# Designing a minibinder against a replication initiation protein

The target is a replication initiation protein from Pseudomonadota.

Target sequence: SLKLQKTMTITAAEYFDSFPDMGRKNAEVQLQEAIDRLWDRSIILKDDEKREEFRWIQYRAQYAKGEARAQITFSDAVMPYLTQLQGQFTRVVIKNISRLSRSYSIRIYELLQQFRSTGERIIALDDFRSMLDIEHKYQTYKSLNQQLLRPCIDELNKKSDLAVTVETIKKGRTVVALHFRFKEDKQIKMTI

Starting binder sequence: MSFNFSDFSSDISLRELLVEAAMESDSPESFKAFEDILNAISSDDSEDDDEFLKLLIFILSKAR

Backbone model:
Amino acid sequence: SLKLQKTMTITAAEYFDSFPDMGRKNAEVQLQEAIDRLWDRSIILKDDEKREEFRWIQYRAQYAKGEARAQITFSDAVMPYLTQLQGQFTRVVIKNISRLSRSYSIRIYELLQQFRSTGERIIALDDFRSMLDIEHKYQTYKSLNQQLLRPCIDELNKKSDLAVTVETIKKGRTVVALHFRFKEDKQIKMTI
Amino acid sequence: MSFNFSDFSSDISLRELLVEAAMESDSPESFKAFEDILNAISSDDSEDDDEFLKLLIFILSKAR
């Protein structure tokens, strides 16, 4: 969706998932503190004719039972600005994902080219993390796949001379290795 | 689906992401409004700014 909802419910788990470095135990406290700051702040707009002031949020609730979560409702006055900023932010995130994936794509390309003669390589997940210097990033396979692996494979297929696929190798439900298959695609790929 | 911004912050600051987004405004009036929003973020203690910034980033990423 491209629309920011006026009322949103935020669970501590969702907040932690977006910022795991805060620690799971701290997420509820940090969410509450952030909402307190949002509650206490106003936006001031000033031009030649007037000075306006309006709140970010007009309602907040913290739930006493069930999953740790909060609900907030944005003020009518702030919604147009947040909606516009949300659209701009989405584009900026996509641009930065693309920029970051370039560096990792080059490293993956080099790893695959070491096995050019066979056209495939199986890399233990821990070794993959070490080779890319990401032992402390993308701690779940889900985040690794979404934020690094998929964008990098897509870029290699789009912008390099390799056609690449990757499959997971699992032990139980845990991904333990990546099986890359690739071959030279001698057609020139252009990003025009 | 949740996006992990902690991994991003090792390569680009969350403040820089917001500033870049604000700079994409098409008009001087819109940019001025976003500048005032950004100044509200930076007017407090840096620790306080981090908490507010994270919540704002979360909110912007969860639009539906």

All structures and outcomes here come from computational prediction, so real binding may differ.

## The third helix and the amino-terminal loop

The first design puts glutamate in place of Leu18, in the binder's first helix, and lysine in place of Ile59, in its third. In the parent, meaning the best design so far, Leu18 grazes target Leu85 and Phe89, while Ile59 rests against target Leu4, Met8 and Phe74. The pair is predicted to destabilize the complex severely. No reliable pose emerges, probably because charged groups lose their water in these nonpolar surroundings and find no partner in return.

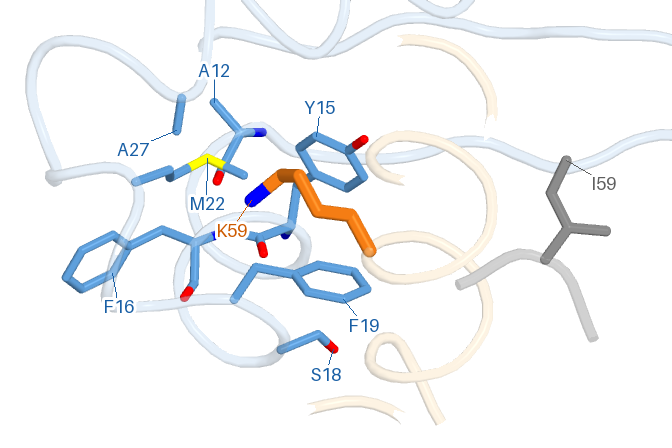
Lysine in place of Ile59, laid onto the parent's pose near target Tyr15, Phe16 and Phe19, with the old side chain gray, the new one orange and target residues blue. Here and below, any dashes link polar atoms that lie close in one sampled model; the discussion ignores those that don't recur across predictions.

The next design has leucine in place of Phe52 and valine in place of Leu56, both in the third helix. Phe52 contacts target Leu38, Arg41 and Trp56, and binder Leu56 meets the same tryptophan. Together the substitutions are predicted to strengthen binding, and this design becomes the parent. Leu52 gives up the tryptophan but adds target Arg37, while Val56 keeps its contact. Smaller nonpolar side chains may let the helix settle more comfortably.

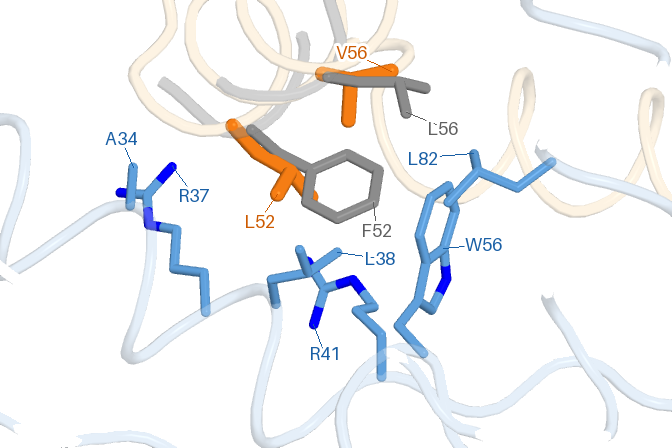
Leucine in place of Phe52 and valine in place of Leu56, with target Arg37, Leu38, Arg41 and Trp56.

Asparagine now goes in place of Phe3, in the amino-terminal loop, and glutamine in place of Glu24, in the first helix. The Phe3 ring lies against target Val93, Ile97 and Gln147, and Glu24 forms a salt bridge with target Lys95. The result is predicted to be deleterious, so the parent stays. Asn3 retains a backbone hydrogen bond to target Ser18 but none of the packing, and Gln24 only brushes the target. Losing either the nonpolar contact or the charge pair could account for this.

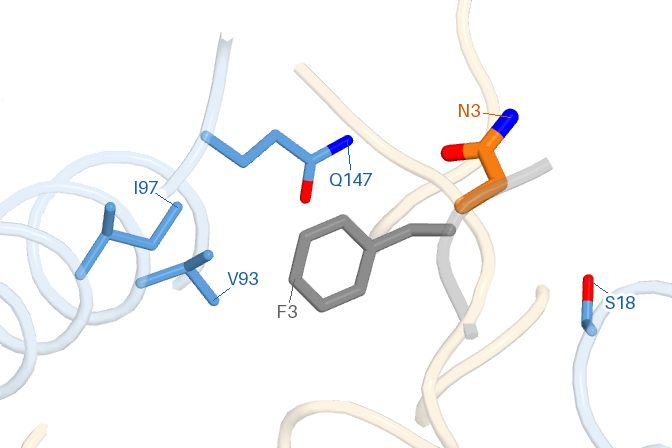
Asparagine in place of Phe3, with target Ser18, Val93, Ile97 and Gln147.

## Across the helical face

One design combines phenylalanine in place of Leu17, serine in place of Ala40 and alanine in place of Lys54, one in each helix. Leu17 touches target Phe89 and Asn96, Ala40 skims target Arg41, and Lys54 leans on target Phe19. Binding is predicted to weaken greatly, and the design is dropped. Yet Phe17 adds target Val92 and Val93, Ser40 gains a backbone hydrogen bond to Arg41, and Ala54 still reaches Phe19. The larger ring may displace its neighbors, since binder Phe5 and Leu14 lose contacts with Phe89 and Phe19, respectively.

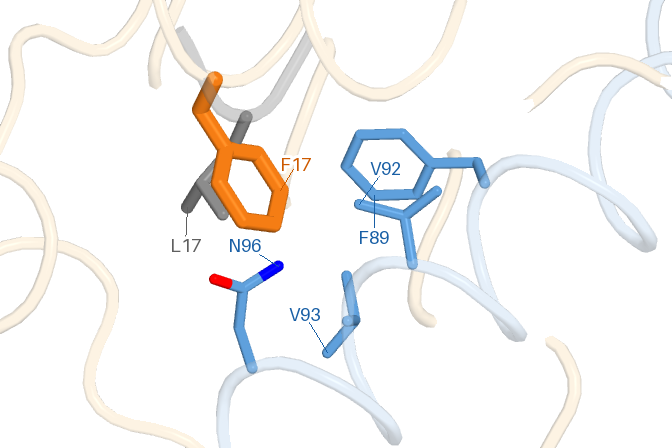
Phenylalanine in place of Leu17, with target Phe89, Val92, Val93 and Asn96.

Another takes aspartate in place of Glu24, the partner of target Lys95, and phenylalanine in place of Ile59, which sits against target Met8 and Phe74. This combination is predicted to be strongly deleterious and is not kept. Asp24 pairs with target Arg91 instead, and Phe59 extends to target Leu4 and Leu82. Nearby, binder Leu55 loses its backbone hydrogen bond to target Tyr15, suggesting that the ring shifts the third helix.

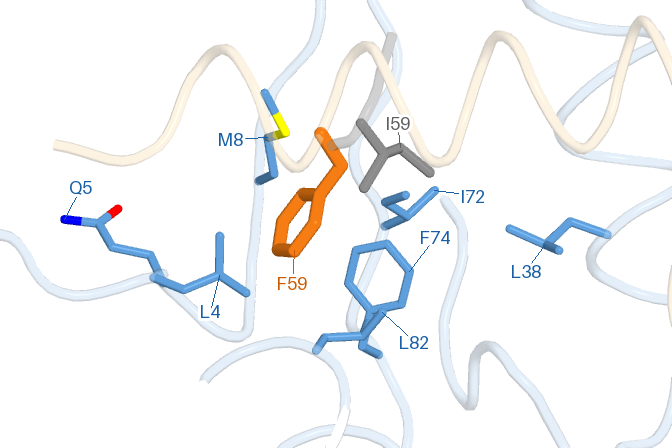
Phenylalanine in place of Ile59, with target Leu4, Met8, Phe74 and Leu82.

Next come arginine in place of Ala33, a second-helix residue facing target Tyr81, and valine in place of Lys54, beside target Phe19. They are predicted to destabilize the complex, leaving the parent unchanged. Arg33 hydrogen-bonds to Tyr81 and reaches target Leu45, while Val54 adds target Tyr15. These gains do not explain the outcome, although the binder's Leu14 and Leu17 lose contacts with target phenylalanines.

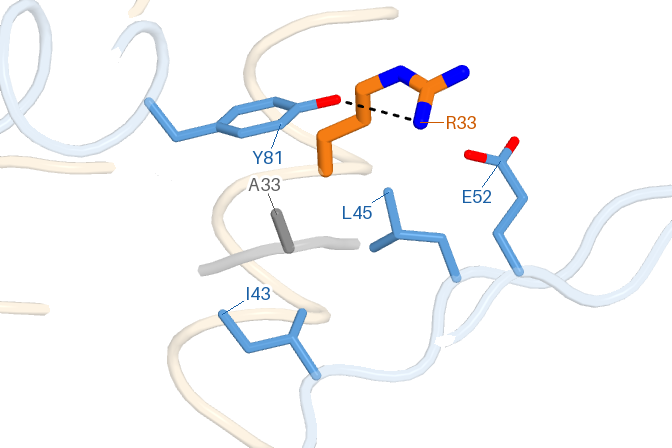
Arginine in place of Ala33, with target Ile43, Leu45 and Tyr81.

## Along the third helix

The following design carries tyrosine in place of Glu51 and phenylalanine in place of Leu60. Glu51 forms a salt bridge with target Arg37 but also lies near the like charge of target Glu33. Leu60 nestles against target Leu85 and Phe89. The change is predicted to be roughly neutral, and the parent is retained. Tyr51 lies along target Gln30, Glu33 and Ala34, and Phe60 adds target Trp56 and Gln86. Removing an attraction and a repulsion together may cost little, and position 60 seems to have room for a ring.

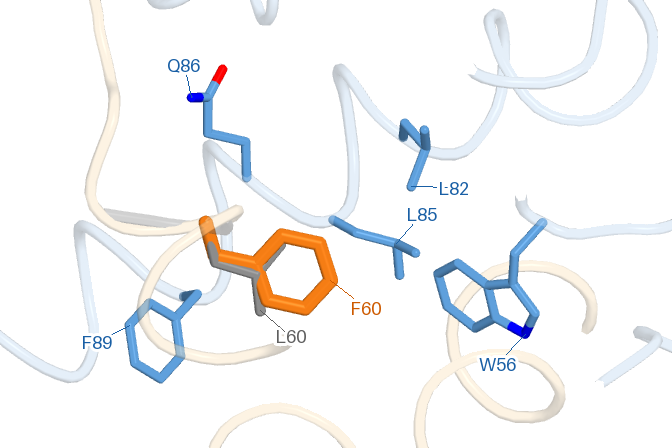
Phenylalanine in place of Leu60, with target Trp56, Leu85, Gln86 and Phe89.

Isoleucine in place of Glu51 is then paired with glycine in place of Ser30, a second-helix residue that hydrogen-bonds to target Gln84. Predicted binding is about unchanged, so neither is carried forward. Ile51 contacts target Glu33, Ala34 and Arg37, whereas Gly30 makes no lasting contact. Unless the effects cancel, neither the serine's hydrogen bond nor the glutamate's charge appears essential.

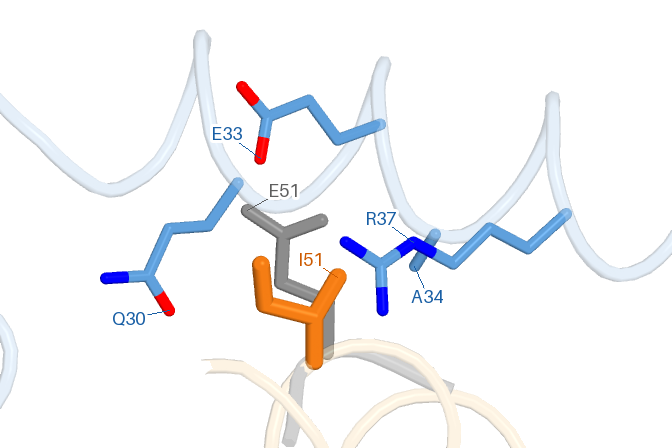
Isoleucine in place of Glu51, with target Gln30, Glu33, Ala34 and Arg37.

## The amino-terminal loop and its neighbors

Lysine goes in place of Phe8, a loop residue lying on target Asn96, Ile97 and Leu100, and leucine in place of Phe34, which meets target Leu85 and Gln88 from the second helix. The substitutions are predicted to weaken binding sharply and are discarded. Lys8 leaves the patch and merely grazes target His136, while Leu34 keeps only Leu85. The loop has probably lost a nonpolar anchor, though position 34 may contribute.

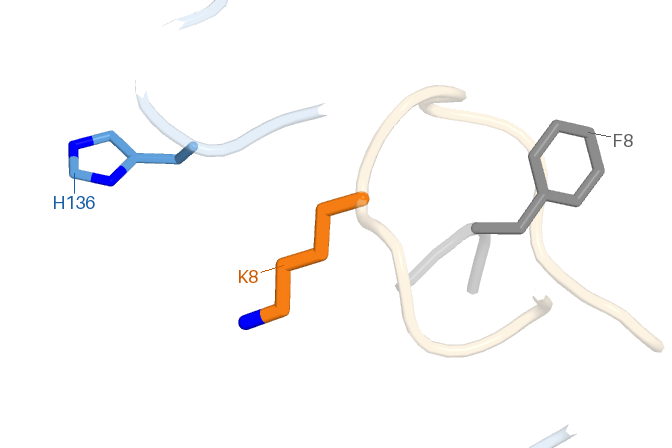
Lysine in place of Phe8 near target His136, with the parent laid onto the new pose.

In the same loop, the next design has aspartate in place of Asn4 and glutamine in place of Asp7. Asn4 touches target Pro20 and makes a backbone hydrogen bond with target Gln147. Asp7 lies against target Lys137 and Tyr138, hydrogen-bonding to the tyrosine's backbone. This pair is predicted to stabilize the complex and gives the new parent. Asp4 keeps Pro20 and hydrogen-bonds to target Ser143, while Gln7 bonds to Tyr138, Gln147 and, through a backbone contact, Lys137. Glutamine's longer reach and its ability to both donate and accept hydrogen bonds may suit this polar patch.

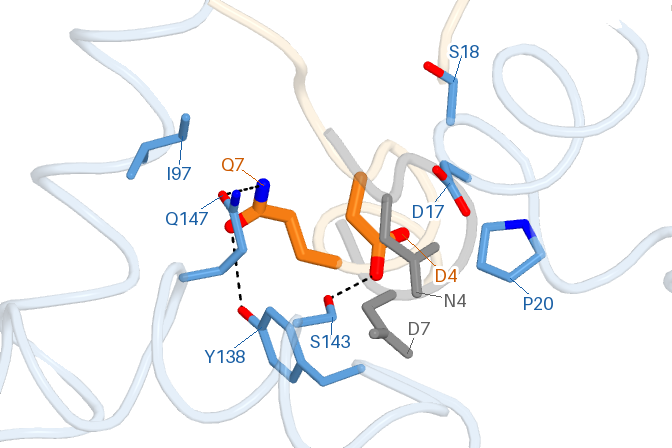
Aspartate in place of Asn4 and glutamine in place of Asp7, with target Pro20, Tyr138, Ser143 and Gln147.

Methionine in place of Phe5 follows, together with arginine in place of Glu51, the residue between target Glu33 and Arg37. Phe5 shares a backbone hydrogen bond with target Ser18 and rests on that serine, Phe19 and Val93. The effect is predicted to be highly deleterious, and the parent stands. Arg51 forms a salt bridge with Glu33, but Met5 holds only Phe19, and binder residues 3, 4 and 7 also lose contacts. Because position 51 has tolerated other changes, a loosened loop is the likelier cause, although repulsion between Arg51 and target Arg37 remains possible.

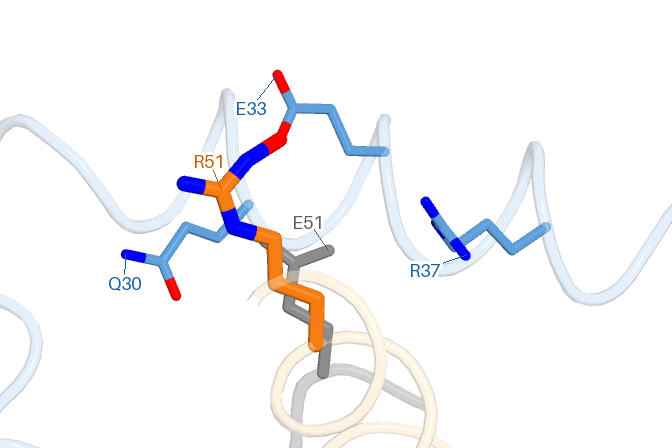
Arginine in place of Glu51, with target Gln30, Glu33 and Arg37.

## Around target Phe89 and the binder's termini

A further design puts glutamine in place of Leu18 and asparagine in place of Phe34. Both original residues touch target Phe89, and Phe34 also meets target Leu85 and Gln88. The pair is predicted to destabilize the complex drastically and is set aside. No dependable pose is found, as with glutamate at position 18. Leu18 may be needed both to cover Phe89 and to support the binder's fold, but it is never changed alone.

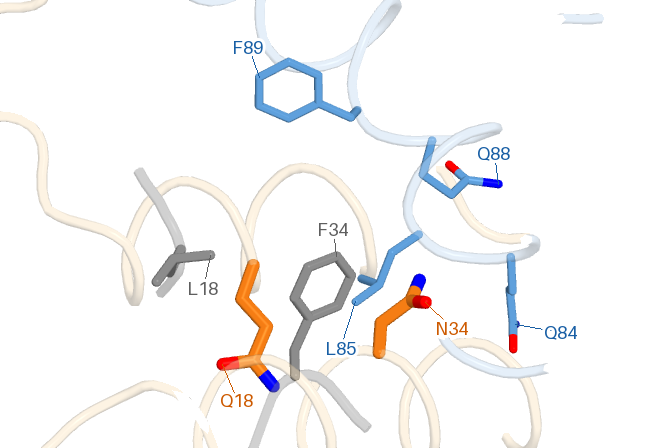
Asparagine in place of Phe34 and glutamine in place of Leu18, with target Leu85, Gln88 and Phe89.

Near the carboxyl terminus, proline goes in place of Leu60, which contacts target Phe89, and methionine in place of Ala63, which contacts target Leu2. Binding is predicted to weaken markedly, so the parent remains. Pro60 still reaches Phe89, and Met63 spreads over target Leu4, Met8, Phe74 and Gln86. Proline cannot donate a helical backbone hydrogen bond and may distort the third helix, or the larger methionine may crowd its end.

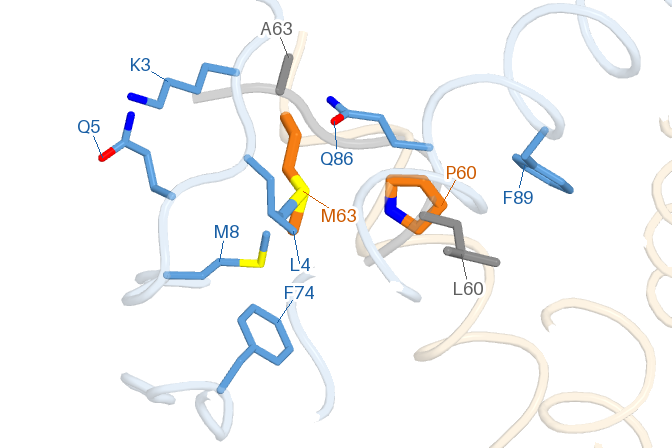
Methionine in place of Ala63 and proline in place of Leu60, with target Leu4, Met8, Phe74, Gln86 and Phe89.

The next design has valine in place of Phe3, glutamine in place of Phe34 and glutamine in place of Arg64. Phe3 now covers target Thr90, Val93, Ile94 and Ile97, and Phe34 touches target Leu85, Gln88 and Phe89. Arg64 contacts target Gln5 and shares a backbone hydrogen bond with target Lys3. The set is predicted to be beneficial, and this design becomes the parent. Val3 keeps Val93 and Ile97, which asparagine did not. Gln34 stays on Leu85 and hydrogen-bonds to Gln88, while Gln64 retains only Gln5. Matching both nonpolar and polar neighbors at position 34 may help, but no substitution can be credited separately.

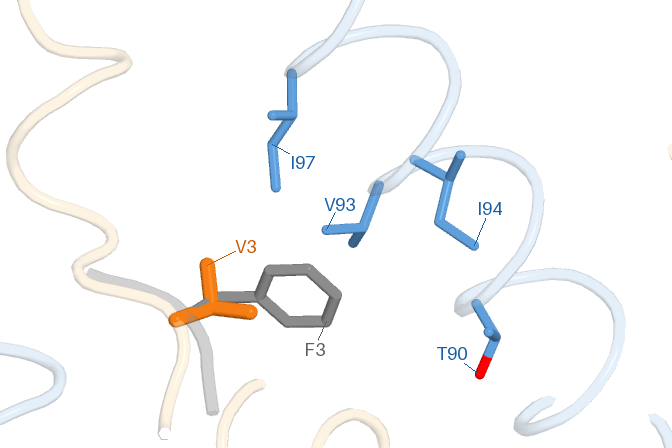
Valine in place of Phe3, with target Thr90, Val93, Ile94 and Ile97.

Lysine in place of Leu55 is then combined with alanine in place of Gln64, the neighbor of target Gln5. Leu55 fits against target Ala34, Ile35 and Leu38 and makes a backbone hydrogen bond with target Tyr15. These changes are predicted to be severely deleterious and are not adopted. The model finds no convincing pose, most plausibly because lysine brings a charge into a nonpolar pocket.

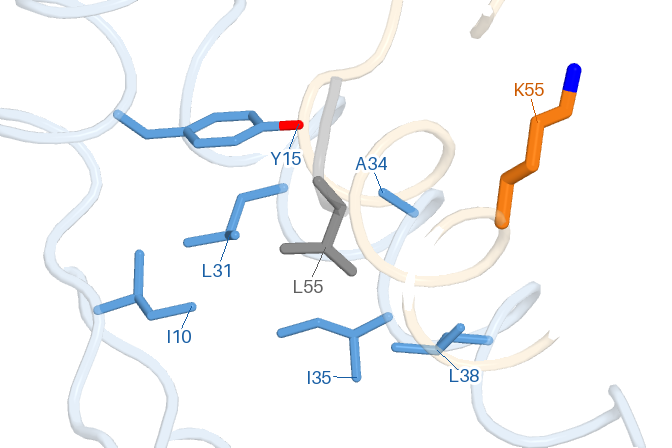
Lysine in place of Leu55, laid onto the parent's pose among target Tyr15, Ala34, Ile35 and Leu38.

## The complete interface

The best design carries the substitutions Val3, Asp4, Gln7, Gln34, Leu52, Val56 and Gln64. Its interface is modelled with confidence, and it is predicted to bind far better than the starting design.

Final binder sequence: MSVDFSQFSSDISLRELLVEAAMESDSPESFKAQEDILNAISSDDSEDDDELLKLVIFILSKAQ

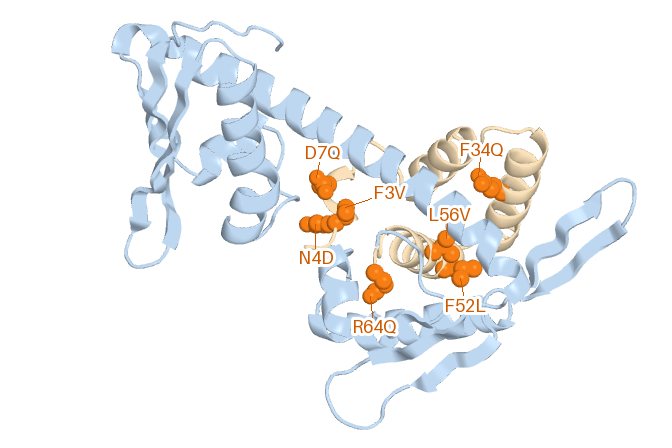
The final complex, with the target pale blue, the binder pale orange and side chains that differ from the start as orange spheres.

Since every design changes several residues, lessons about single positions are inferences. The predictions favor a third helix with moderately sized aliphatic side chains: binder Leu52 and Leu55 against target Leu38, Val56 against target Trp56, and Ile59 against target Met8 and Phe74. Binder Leu18 and Leu60 cover target Phe89. Binder Ile57 and Phe58 add nonpolar contacts, though neither is varied.

In the amino-terminal loop, the predictions favor aromatic rings at binder positions 5 and 8, facing target Phe19 and Ile97, and a nonpolar residue at position 3, where valine suffices. Polar groups suit the margins, with binder Gln7 near target Lys137 and Tyr138, and binder Gln34 near target Gln88. Position 51 appears to tolerate uncharged replacements.

The predictions disfavor charged or polar side chains at binder positions 8, 18, 55 and 59, larger rings at 17 and 59, and proline within the third helix. Added contacts alone are a poor guide, because several designs gain them locally while losing their hold elsewhere.